# Fitting a nanobody to a Legionella DUF4949 protein

The starting design was a 116-residue nanobody set against a DUF4949 domain-containing protein from Legionella, with all three CDR loops in contact. Every structure and outcome here came from computational prediction, not from measurement.

Target sequence: MKFSTKLSLLAGALIFAGSSFADPVCPDLKEIQLGGFSVAFGTANHYFTYKLSNYNTDTSWGFIMGPFAVPTREAALEAAYSALSSMNGSGIYYHECIYSTGISDLYAIAIQDPIVIPEKLKESIKSLMQ

Starting nanobody: EVQLVESGGGLVQAGGSLRLSCAASGSPVHKNMVGWYRQAPGKQRVVVASIGILGSIYYSNSVKGRFTISRDNAKNTVYLQMNSLKPEDTAVYYCWLLNKDLNDYWGQGTQVTVSS

Predicted structure:
């Protein structure tokens, strides 16, 4: 009942699991770990890492991890690979796919709608850093 | 400890409006997924609307175009503006917060009753 109650209380997941088979399946974490990151972006002291991939699913996903409070893009990529490699479990769909990093203030999220990703990501990231 | 306190529920006639508020403490509403669920008598609790960690907004099909979710980060408060209410919207409405590590928190709920 403990973990099943959480899944059941995901009304989105419960409704999707109970009333629809159209719910998106989040990318497998192993596929994300194999894919890594293509870019780091941000300011001189705060970076996010990003990759756009299908992750062996039928749609494109933008995967973002951050913030990393480091001085360079290269340091951010290094920290992101390290954090990603130690993650486990599955992404949980709440209209965004959320992956637990186990690290304070570090987010890992996949989204399906990559429209205007750079501009939309910048606004969303700014919120997370405040 | 995260705490969520709902207010603004009540009795309203069909076609009317209500605004629900959820005051959060213990975590910022802008760093978490937040939303509203509802549970009608004898039914499962289901999502009504949510704002994702990256700011995406979701509405269930039953409320699209009638309900608006928003948040005020300075007041650490989440809102649900409910317009064009129908008897089918009668339920206990729950504020919900989900953190980045997939731990969720719930308010006590506020009753909304829409009479015909």
């Amino acid at each position: 009942m403990k973990f099943s109650t959480k899944l059941s209380l995901l009304a989105g997941a419960l409704i999707f699991a109970g009333s629809s088979f159209a719910d998106p399946v989040c990318p497998d974490l192993k596929e994300i770990q194999l894919g890594g990151f293509s870019v780091a972006f941000g300011t001189a002291n705060h970076y996010f890492t990003y990759k756009l991939s299908n992750y062996n699913t039928d749609t494109s996903w933008g995967f973002i991890m951050g913030p990393f409070a480091v001085p360079t893009r290269e340091a951010a990529l290094e920290a992101a690979y390290s954090a990603l490699s130690s993650m486990n479990g599955s992404g949980i769909y709440y209209h965004e796919c959320i992956y637990s990093t186990g690290i304070s203030d570090l987010y890992a999220i996949a989204i399906q709608d990559p429209i205007v990703i750079p501009e939309k990501l910048k606004e969303s990231i700014k919120s997370l850093m405040q | 400890e995260v705490q969520l306190v709902e207010s603004g529920g009540g009795l309203v006639q069909a076609g009317g409006s209500l605004r629900l508020s959820c005051a959060a403490s213990g975590s910022p509403v802008h760093k978490n997924m937040v939303g509203w669920y509802r549970q009608a008598p004898g039914k499962q609790r289901v999502v009504v609307a949510s704002i994702g960690i990256l700011g995406s907004i979701y509405y269930s099909n039953s409320v699209k175009g009638r309900f608006t979710i928003s948040r005020d980060n300075a007041k650490n408060t989440v809102y649900l503006q409910m317009n064009s209410l129908k008897p089918e919207d009668t339920a206990v409405y729950y504020c919900w917060l989900l953190n980045k590590d997939l731990n969720d928190y719930w308010g006590q709920g506020t009753q909304v009753t829409v009479s015909s």

Residues are numbered sequentially along each chain, not by an antibody scheme. The binder's CDR1 reached the target's Y107 and helical S127. CDR2 lay beside the target's H95 and E96 and pressed leucine and isoleucine side chains against a hydrophobic strand. CDR3 followed a long target loop running from I92 to L106.

Each round made a few replacements in the parent, meaning the best design up to that point.

## CDR1 and the tip of CDR2

Round 1 tried K31F+Y58Q. The backbone of K31 hydrogen-bonded to the target's Y107, and Y58 rested on the target's H95. The variant was predicted to bind far less avidly than the parent. It had no reliable pose, so neither replacement could be singled out.

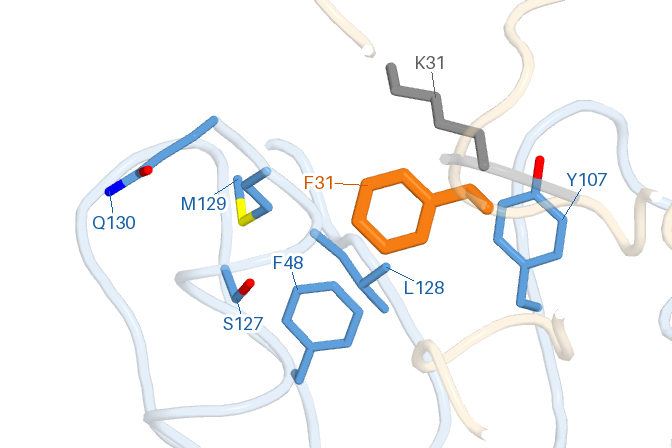
K31F beside the target's Y107, S127 and Q130, with the old side chain in gray, the new one in orange and target residues in blue. Only one of the repeated predictions is pictured each time, with dashes for its possible hydrogen bonds; the text goes by what most predictions agree on, which may be fewer bonds.

Round 2 brought I53L+G55S+K100R. On the target, I53 touched I98, Y107, I109 and L128 and made a backbone hydrogen bond to E96, which G55 grazed. K100 lay along target residues S104 to Y107 and bonded to the I103 backbone. Think of this set as a predicted downgrade to binding. L53 kept the isoleucine's contacts and S55 added only glancing ones, while R100 retained just Y107 and the binder's D101 lost its hydrogen bond to the target's S100. A looser CDR3 may have contributed.

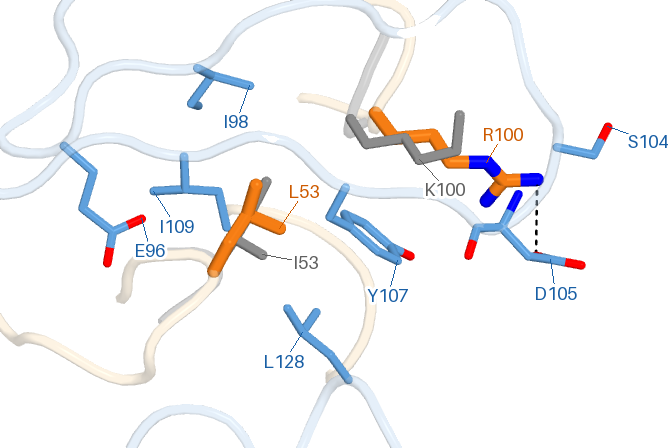
I53L and K100R among the target's I98, S104, Y107, I109 and L128.

Round 3 combined L54T+D104G. L54 packed against the target's E96, I109 and I111, its backbone bonding to E96 and S124; D104 had no lasting contact. Built from the parent, this variant was computed to be much the weaker binder, with no dependable placement. Threonine may be too short and polar for that hydrophobic patch, though the glycine could also have unsettled CDR3.

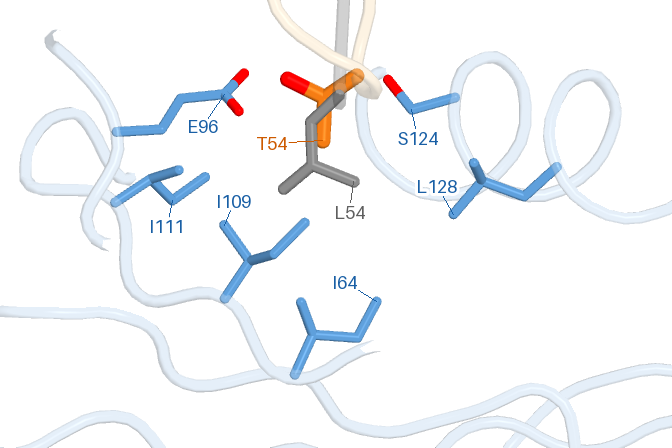
L54T overlaid on the parent's pose, near the target's I64, I109 and I111.

Round 4 paired I53F+D104Q, changing the isoleucine that lay on the target's I98, Y107, I109 and L128 along with the idle aspartate. The modelled bond with the target was stronger than in the parent. F53 gave up L128 but kept the other contacts, and Q104 gained a hydrogen bond to the target's Y94. A broad ring plausibly suits that hydrophobic surface, and glutamine reaches farther than aspartate, so either may have helped. This variant became the parent.

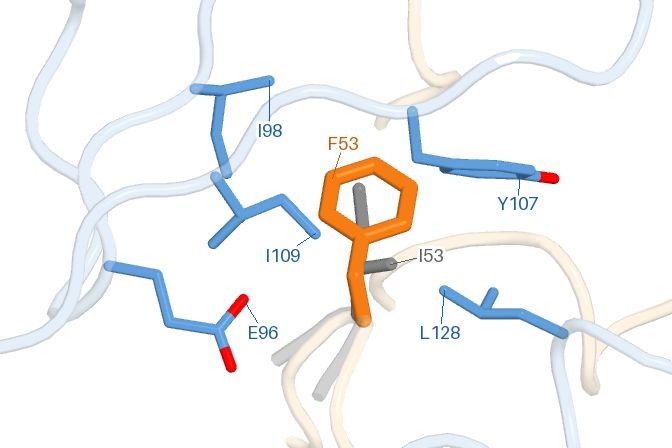
I53F with the target's E96, I98, Y107, I109 and L128.

Round 5 tested L54F+K100H. L54 sat on the target's I109 and I111 with a backbone bond to E96, while K100 touched the target's S104 and Y107 and bonded to the I103 backbone. The variant was expected to bind far worse. F54 spread onto the target's I64, I125 and L128 but lost the E96 bond, and H100 bonded to the target's D105 backbone instead of I103. The larger ring may have nudged CDR2 out of place; wider contact did not mean a better fit.

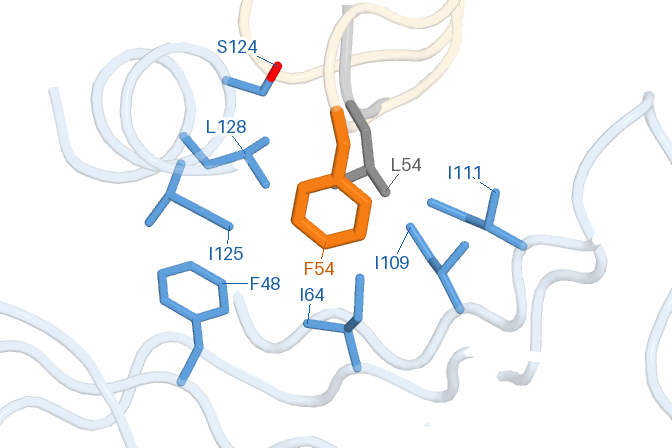
L54F amid the target's I64, I109, I111, I125 and L128.

## Around the target's Y94, H95 and E96

Round 6 made K31D+L98I. In this parent K31 hydrogen-bonded to the target's Y107 and to the backbone of its terminal Q130, and L98 leaned on the target's Y94. For the binder carrying both, predicted association was heavily disfavored relative to the parent. No convincing pose emerged. Aspartate might be repelled by the target's C-terminal carboxylate, and isoleucine's branching might fit Y94 poorly.

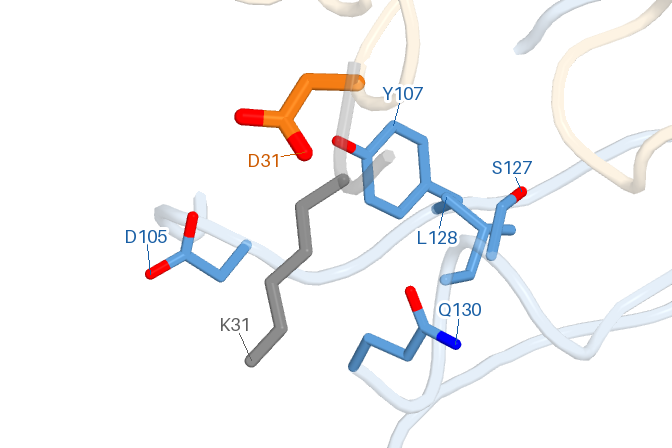
K31D near the target's D105, Y107 and Q130.

Round 7 introduced S50A+G52F, at CDR2 positions that only brushed the target's H95 and E96, respectively. In the prediction, the variant was likely to bind far less avidly than the parent. It could not be placed with confidence. A rigid aromatic ring may have been awkward beside E96, although the lost serine hydroxyl was not tested separately.

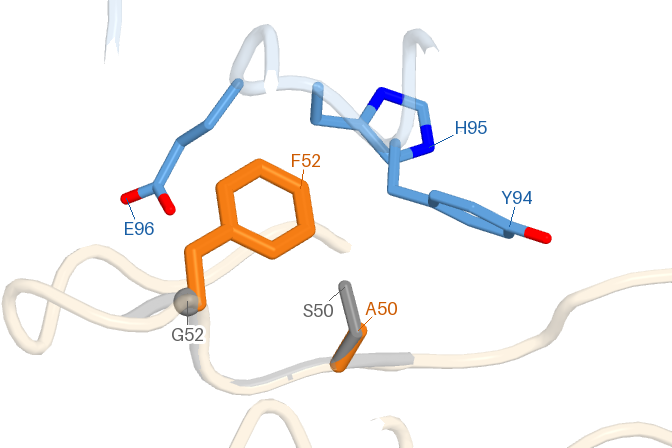
G52F and S50A superposed on the parent's pose, facing the target's Y94, H95 and E96.

Round 8 tried F53I+D101N. F53 covered the target's I98, Y107 and I109, and D101 hydrogen-bonded to the target's S100. The pair amounted to a computed downgrade to binding. I53 recovered the target's L128 and the binder's H30 gained a bond to the target's S127 backbone, but N101 held no stable contact. Together with round 4, this suggested a preference for phenylalanine at 53, without isolating it.

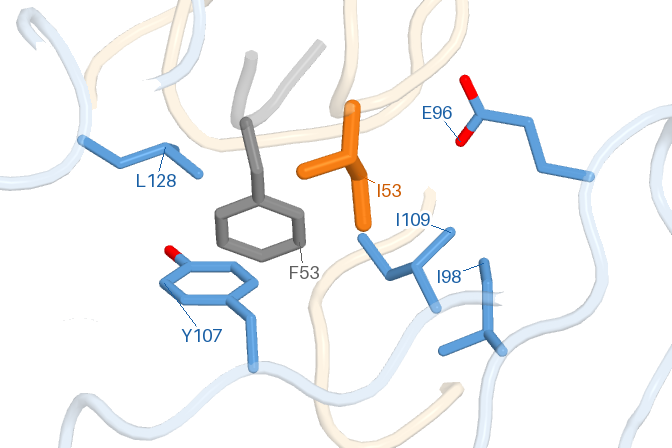
F53I against the target's I98, Y107, I109 and L128.

Round 9 applied M33K+Q104S. M33, in CDR1, nestled against the target's Y94 and E96, and Q104 hydrogen-bonded to that same tyrosine. Compared with the parent it was built from, this was predicted to be a far weaker binder. K33 formed a salt bridge with E96 and bonded to the Y94 backbone, but S104 scarcely reached Y94. The binder also lost its L54 bond to E96 and its D101 bond to the target's S100. The salt bridge may not have repaid the cost of partly burying a charge.

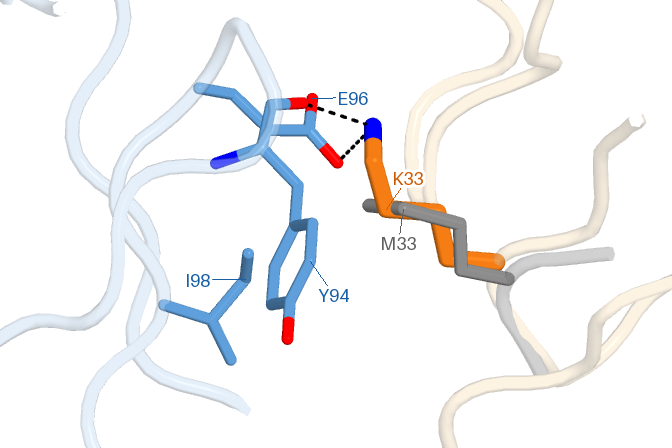
M33K next to the target's Y94, E96 and I98.

## The flanks near the target's Y107 and helix

Round 10 combined H30Y+G55T+K100L. H30 touched the target's S127 and bonded to it through the backbone, G55 skimmed the target's S124, and K100 met the target's I103, S104 and Y107. The computed bond with the target was much weaker than in the parent. Y30 kept only its packing, T55 added little, and L100 settled on the target's D105 and Y107. Hydrogen bonds from the binder's K31 to Q130 and from its D101 to S100 also vanished, so the cost may have been spread across CDR1 and CDR3.

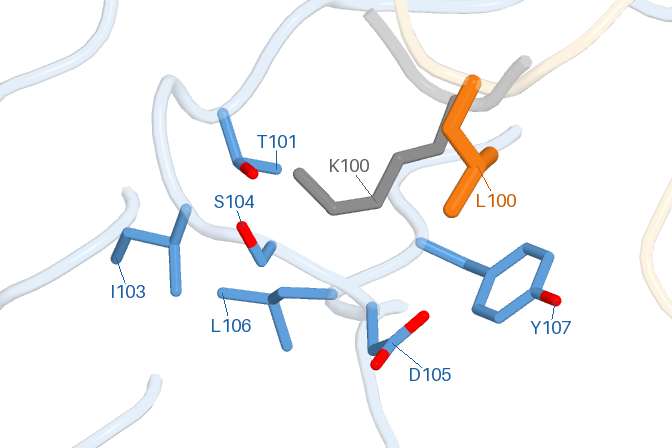
K100L alongside the target's I103, S104, D105 and Y107.

Round 11 tested K31E+L54K. K31 bonded to the target's Y107 and Q130, and L54 lay on the target's I109 and I111. The variant was predicted to bind far worse, and no trustworthy pose was found. A charge among isoleucines is usually costly, and an acid at 31 may again have been unwelcome near the target's C-terminus.

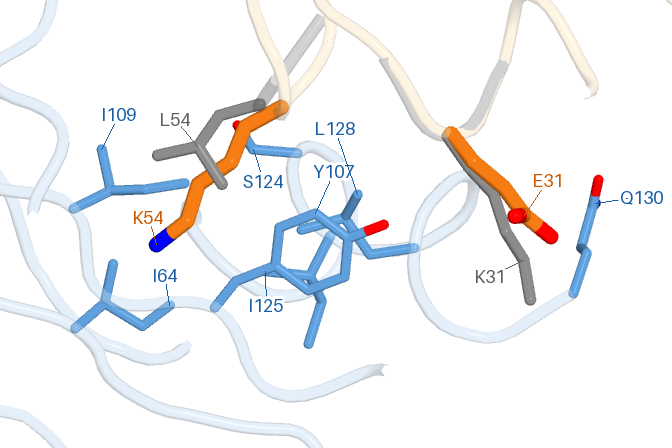
L54K and K31E laid onto the parent's pose, near the target's I64, Y107, I109 and Q130.

Round 12 paired S50R+K100P. S50 hardly reached the target's H95, while K100 still bonded to the target's I103 backbone and touched S104 and Y107. For this binder, modelled association was favored over the parent. R50 packed against the target's Y94 and H95, and the binder's S56 gained hydrogen bonds to H95. P100 kept only Y107, so the lysine's other contacts were evidently dispensable here. Arginine's long, flat-ended side chain suits aromatic neighbors, and proline may have stiffened CDR3 usefully, unlike the earlier replacements at 100. Both were carried forward in the new parent.

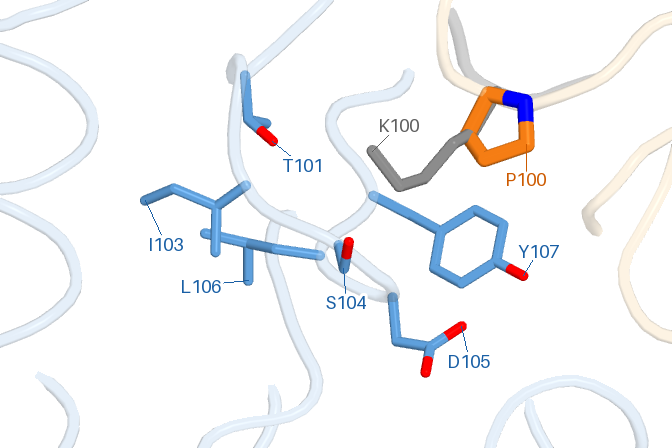
K100P with the target's I103, S104, D105 and Y107.

## CDR2 and CDR3 along the long target loop

Round 13 made R50S+S56T+Y58K. All three old residues met the target's H95: R50 and Y58 by packing, S56 by hydrogen bonding. R50 also touched the target's Y94, and S56 bonded to its E96. The variant was expected to bind less avidly than the parent. The pose shifted, with all three new residues hydrogen-bonding to H95 and K58 also reaching the target's Y93. Those polar contacts apparently did not make up for R50's packing, the tyrosine ring and the S56 bond to E96.

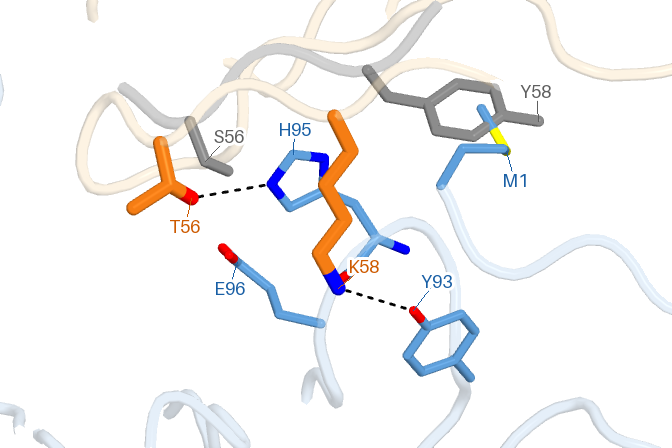
S56T and Y58K beside the target's Y93, H95 and E96.

Round 14 tried K31H+S56R. K31 bonded to the target's Y107 and Q130, and S56 to the target's H95 and E96. Think of the pair as roughly neutral for predicted binding. H31 preserved the lysine's bonds, while R56 left the loop for the target's I111. The binder's Y58 gained a bond to E96 as L54 lost its own, and H30 gained one to Q130. Gains and losses seem to have balanced, and the parent stayed.

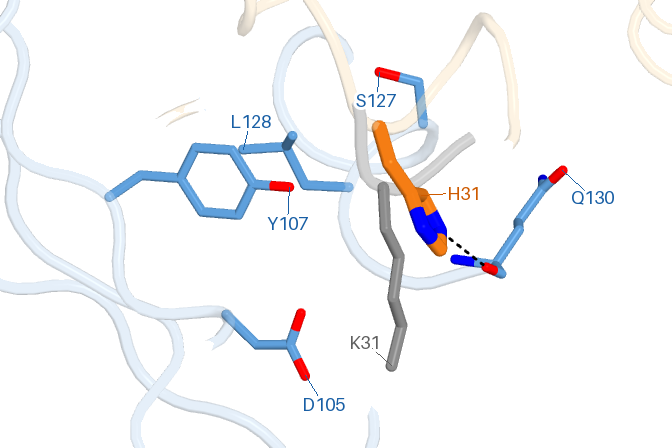
K31H close to the target's Y107, S127 and Q130.

Round 15 brought R50E+G52D. R50 lay against the target's Y94 and H95, and G52 lightly touched the target's H95 and E96. Made from the parent, the variant came out as much the weaker binder in the prediction. It lacked a credible pose. Placing two acids near E96 probably introduced repulsion, besides removing the arginine's packing.

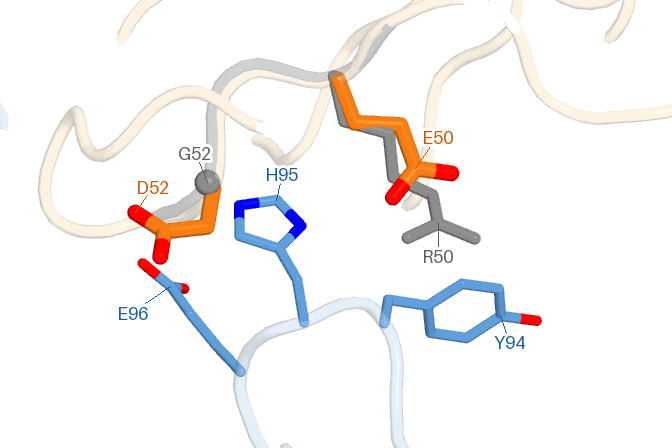
G52D and R50E overlaid on the parent's pose, by the target's Y94, H95 and E96.

Round 16 combined G52L+D101N+N103R. G52 only grazed the target's H95 and E96, D101 by now merely brushed the target's S100 and G102, and N103 had no lasting contact. The predicted bond with the target was stronger than in the parent. L52 packed on H95 and E96, perhaps fitting where a ring or an acid had not. N101 hydrogen-bonded to S100 and to the target backbone at T101, G102 and I103, while R103 made no stable contact. R50's packing on H95 and S56's bonds to it were lost.

Asparagine can both donate and accept hydrogen bonds, which suits an exposed backbone. It had found no such hold in round 8, so it may have depended on its new surroundings, possibly the adjacent P100. This variant became the parent.

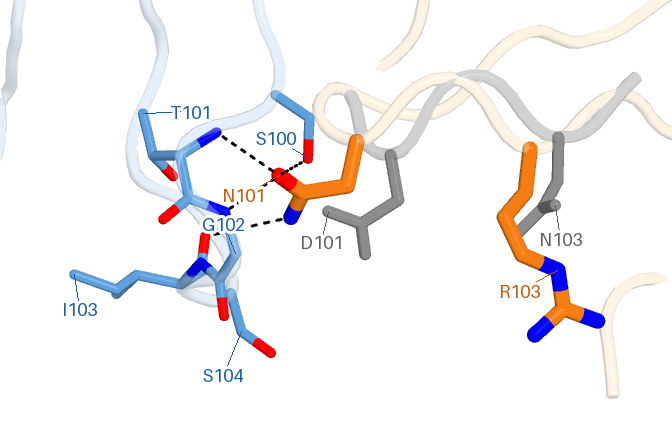
D101N and N103R with the target loop from S100 to S104.

Round 17 tested R50S+L54E+Y58A. R50 touched the target's Y94 and bonded to H95, L54 packed on the target's I64, E96, I109 and I111, and Y58 rested on H95. The variant was computed to bind far worse, with no reliable pose. It put an acid into a hydrophobic patch beside E96 and trimmed away large side chains around H95, and either could have been damaging.

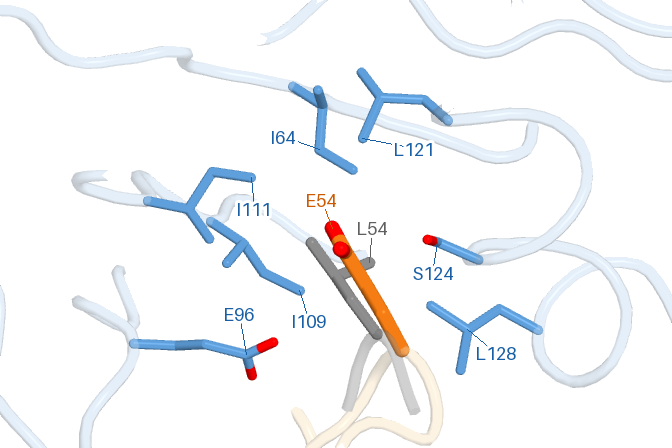
L54E superposed on the parent's pose, among the target's I64, E96, I109 and I111.

## What the target wants

The best design was the round 16 variant, carrying S50R+G52L+I53F+K100P+D101N+N103R+D104Q. Its interface was confidently modelled, and it was predicted to bind far better than the start.

Final nanobody: EVQLVESGGGLVQAGGSLRLSCAASGSPVHKNMVGWYRQAPGKQRVVVARILFLGSIYYSNSVKGRFTISRDNAKNTVYLQMNSLKPEDTAVYYCWLLNPNLRQYWGQGTQVTVSS

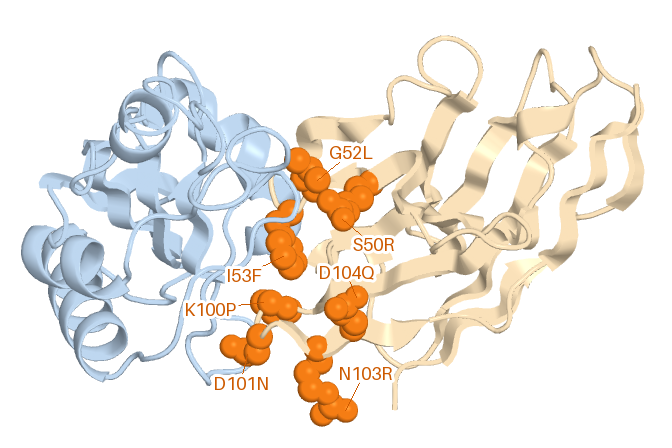
The whole final complex, with the target in pale blue, the binder in pale orange and side chains that differ from the start as orange spheres.

Because replacements always came in groups, the preferences at single positions are inferences. The predictions favor a hydrophobic CDR2 tip, with F53 on the target's I98, Y107 and I109, L54 on its I64, I109 and I111, and both backbones bonded to E96. Every variant that replaced L54, whether with a polar, aromatic or charged residue, fared far worse.

Around the target's Y94, H95 and E96, they favor close packing by the binder's M33, R50, L52, Y58, W96 and L98, plus a hydrogen bond from Q104. Farther along CDR3, they favor proline at 100 together with an asparagine at 101 that can engage the target's loop backbone. R103 came along without a direct role at the interface. In CDR1, lysine or histidine at 31 kept the bonds to the target's Y107 and Q130.

The predictions argue against acids at binder positions 31, 50, 52 and 54, phenylalanine at 31 or 52, and giving up snug packing around the target's Y94 and H95 for extra hydrogen bonds or a salt bridge.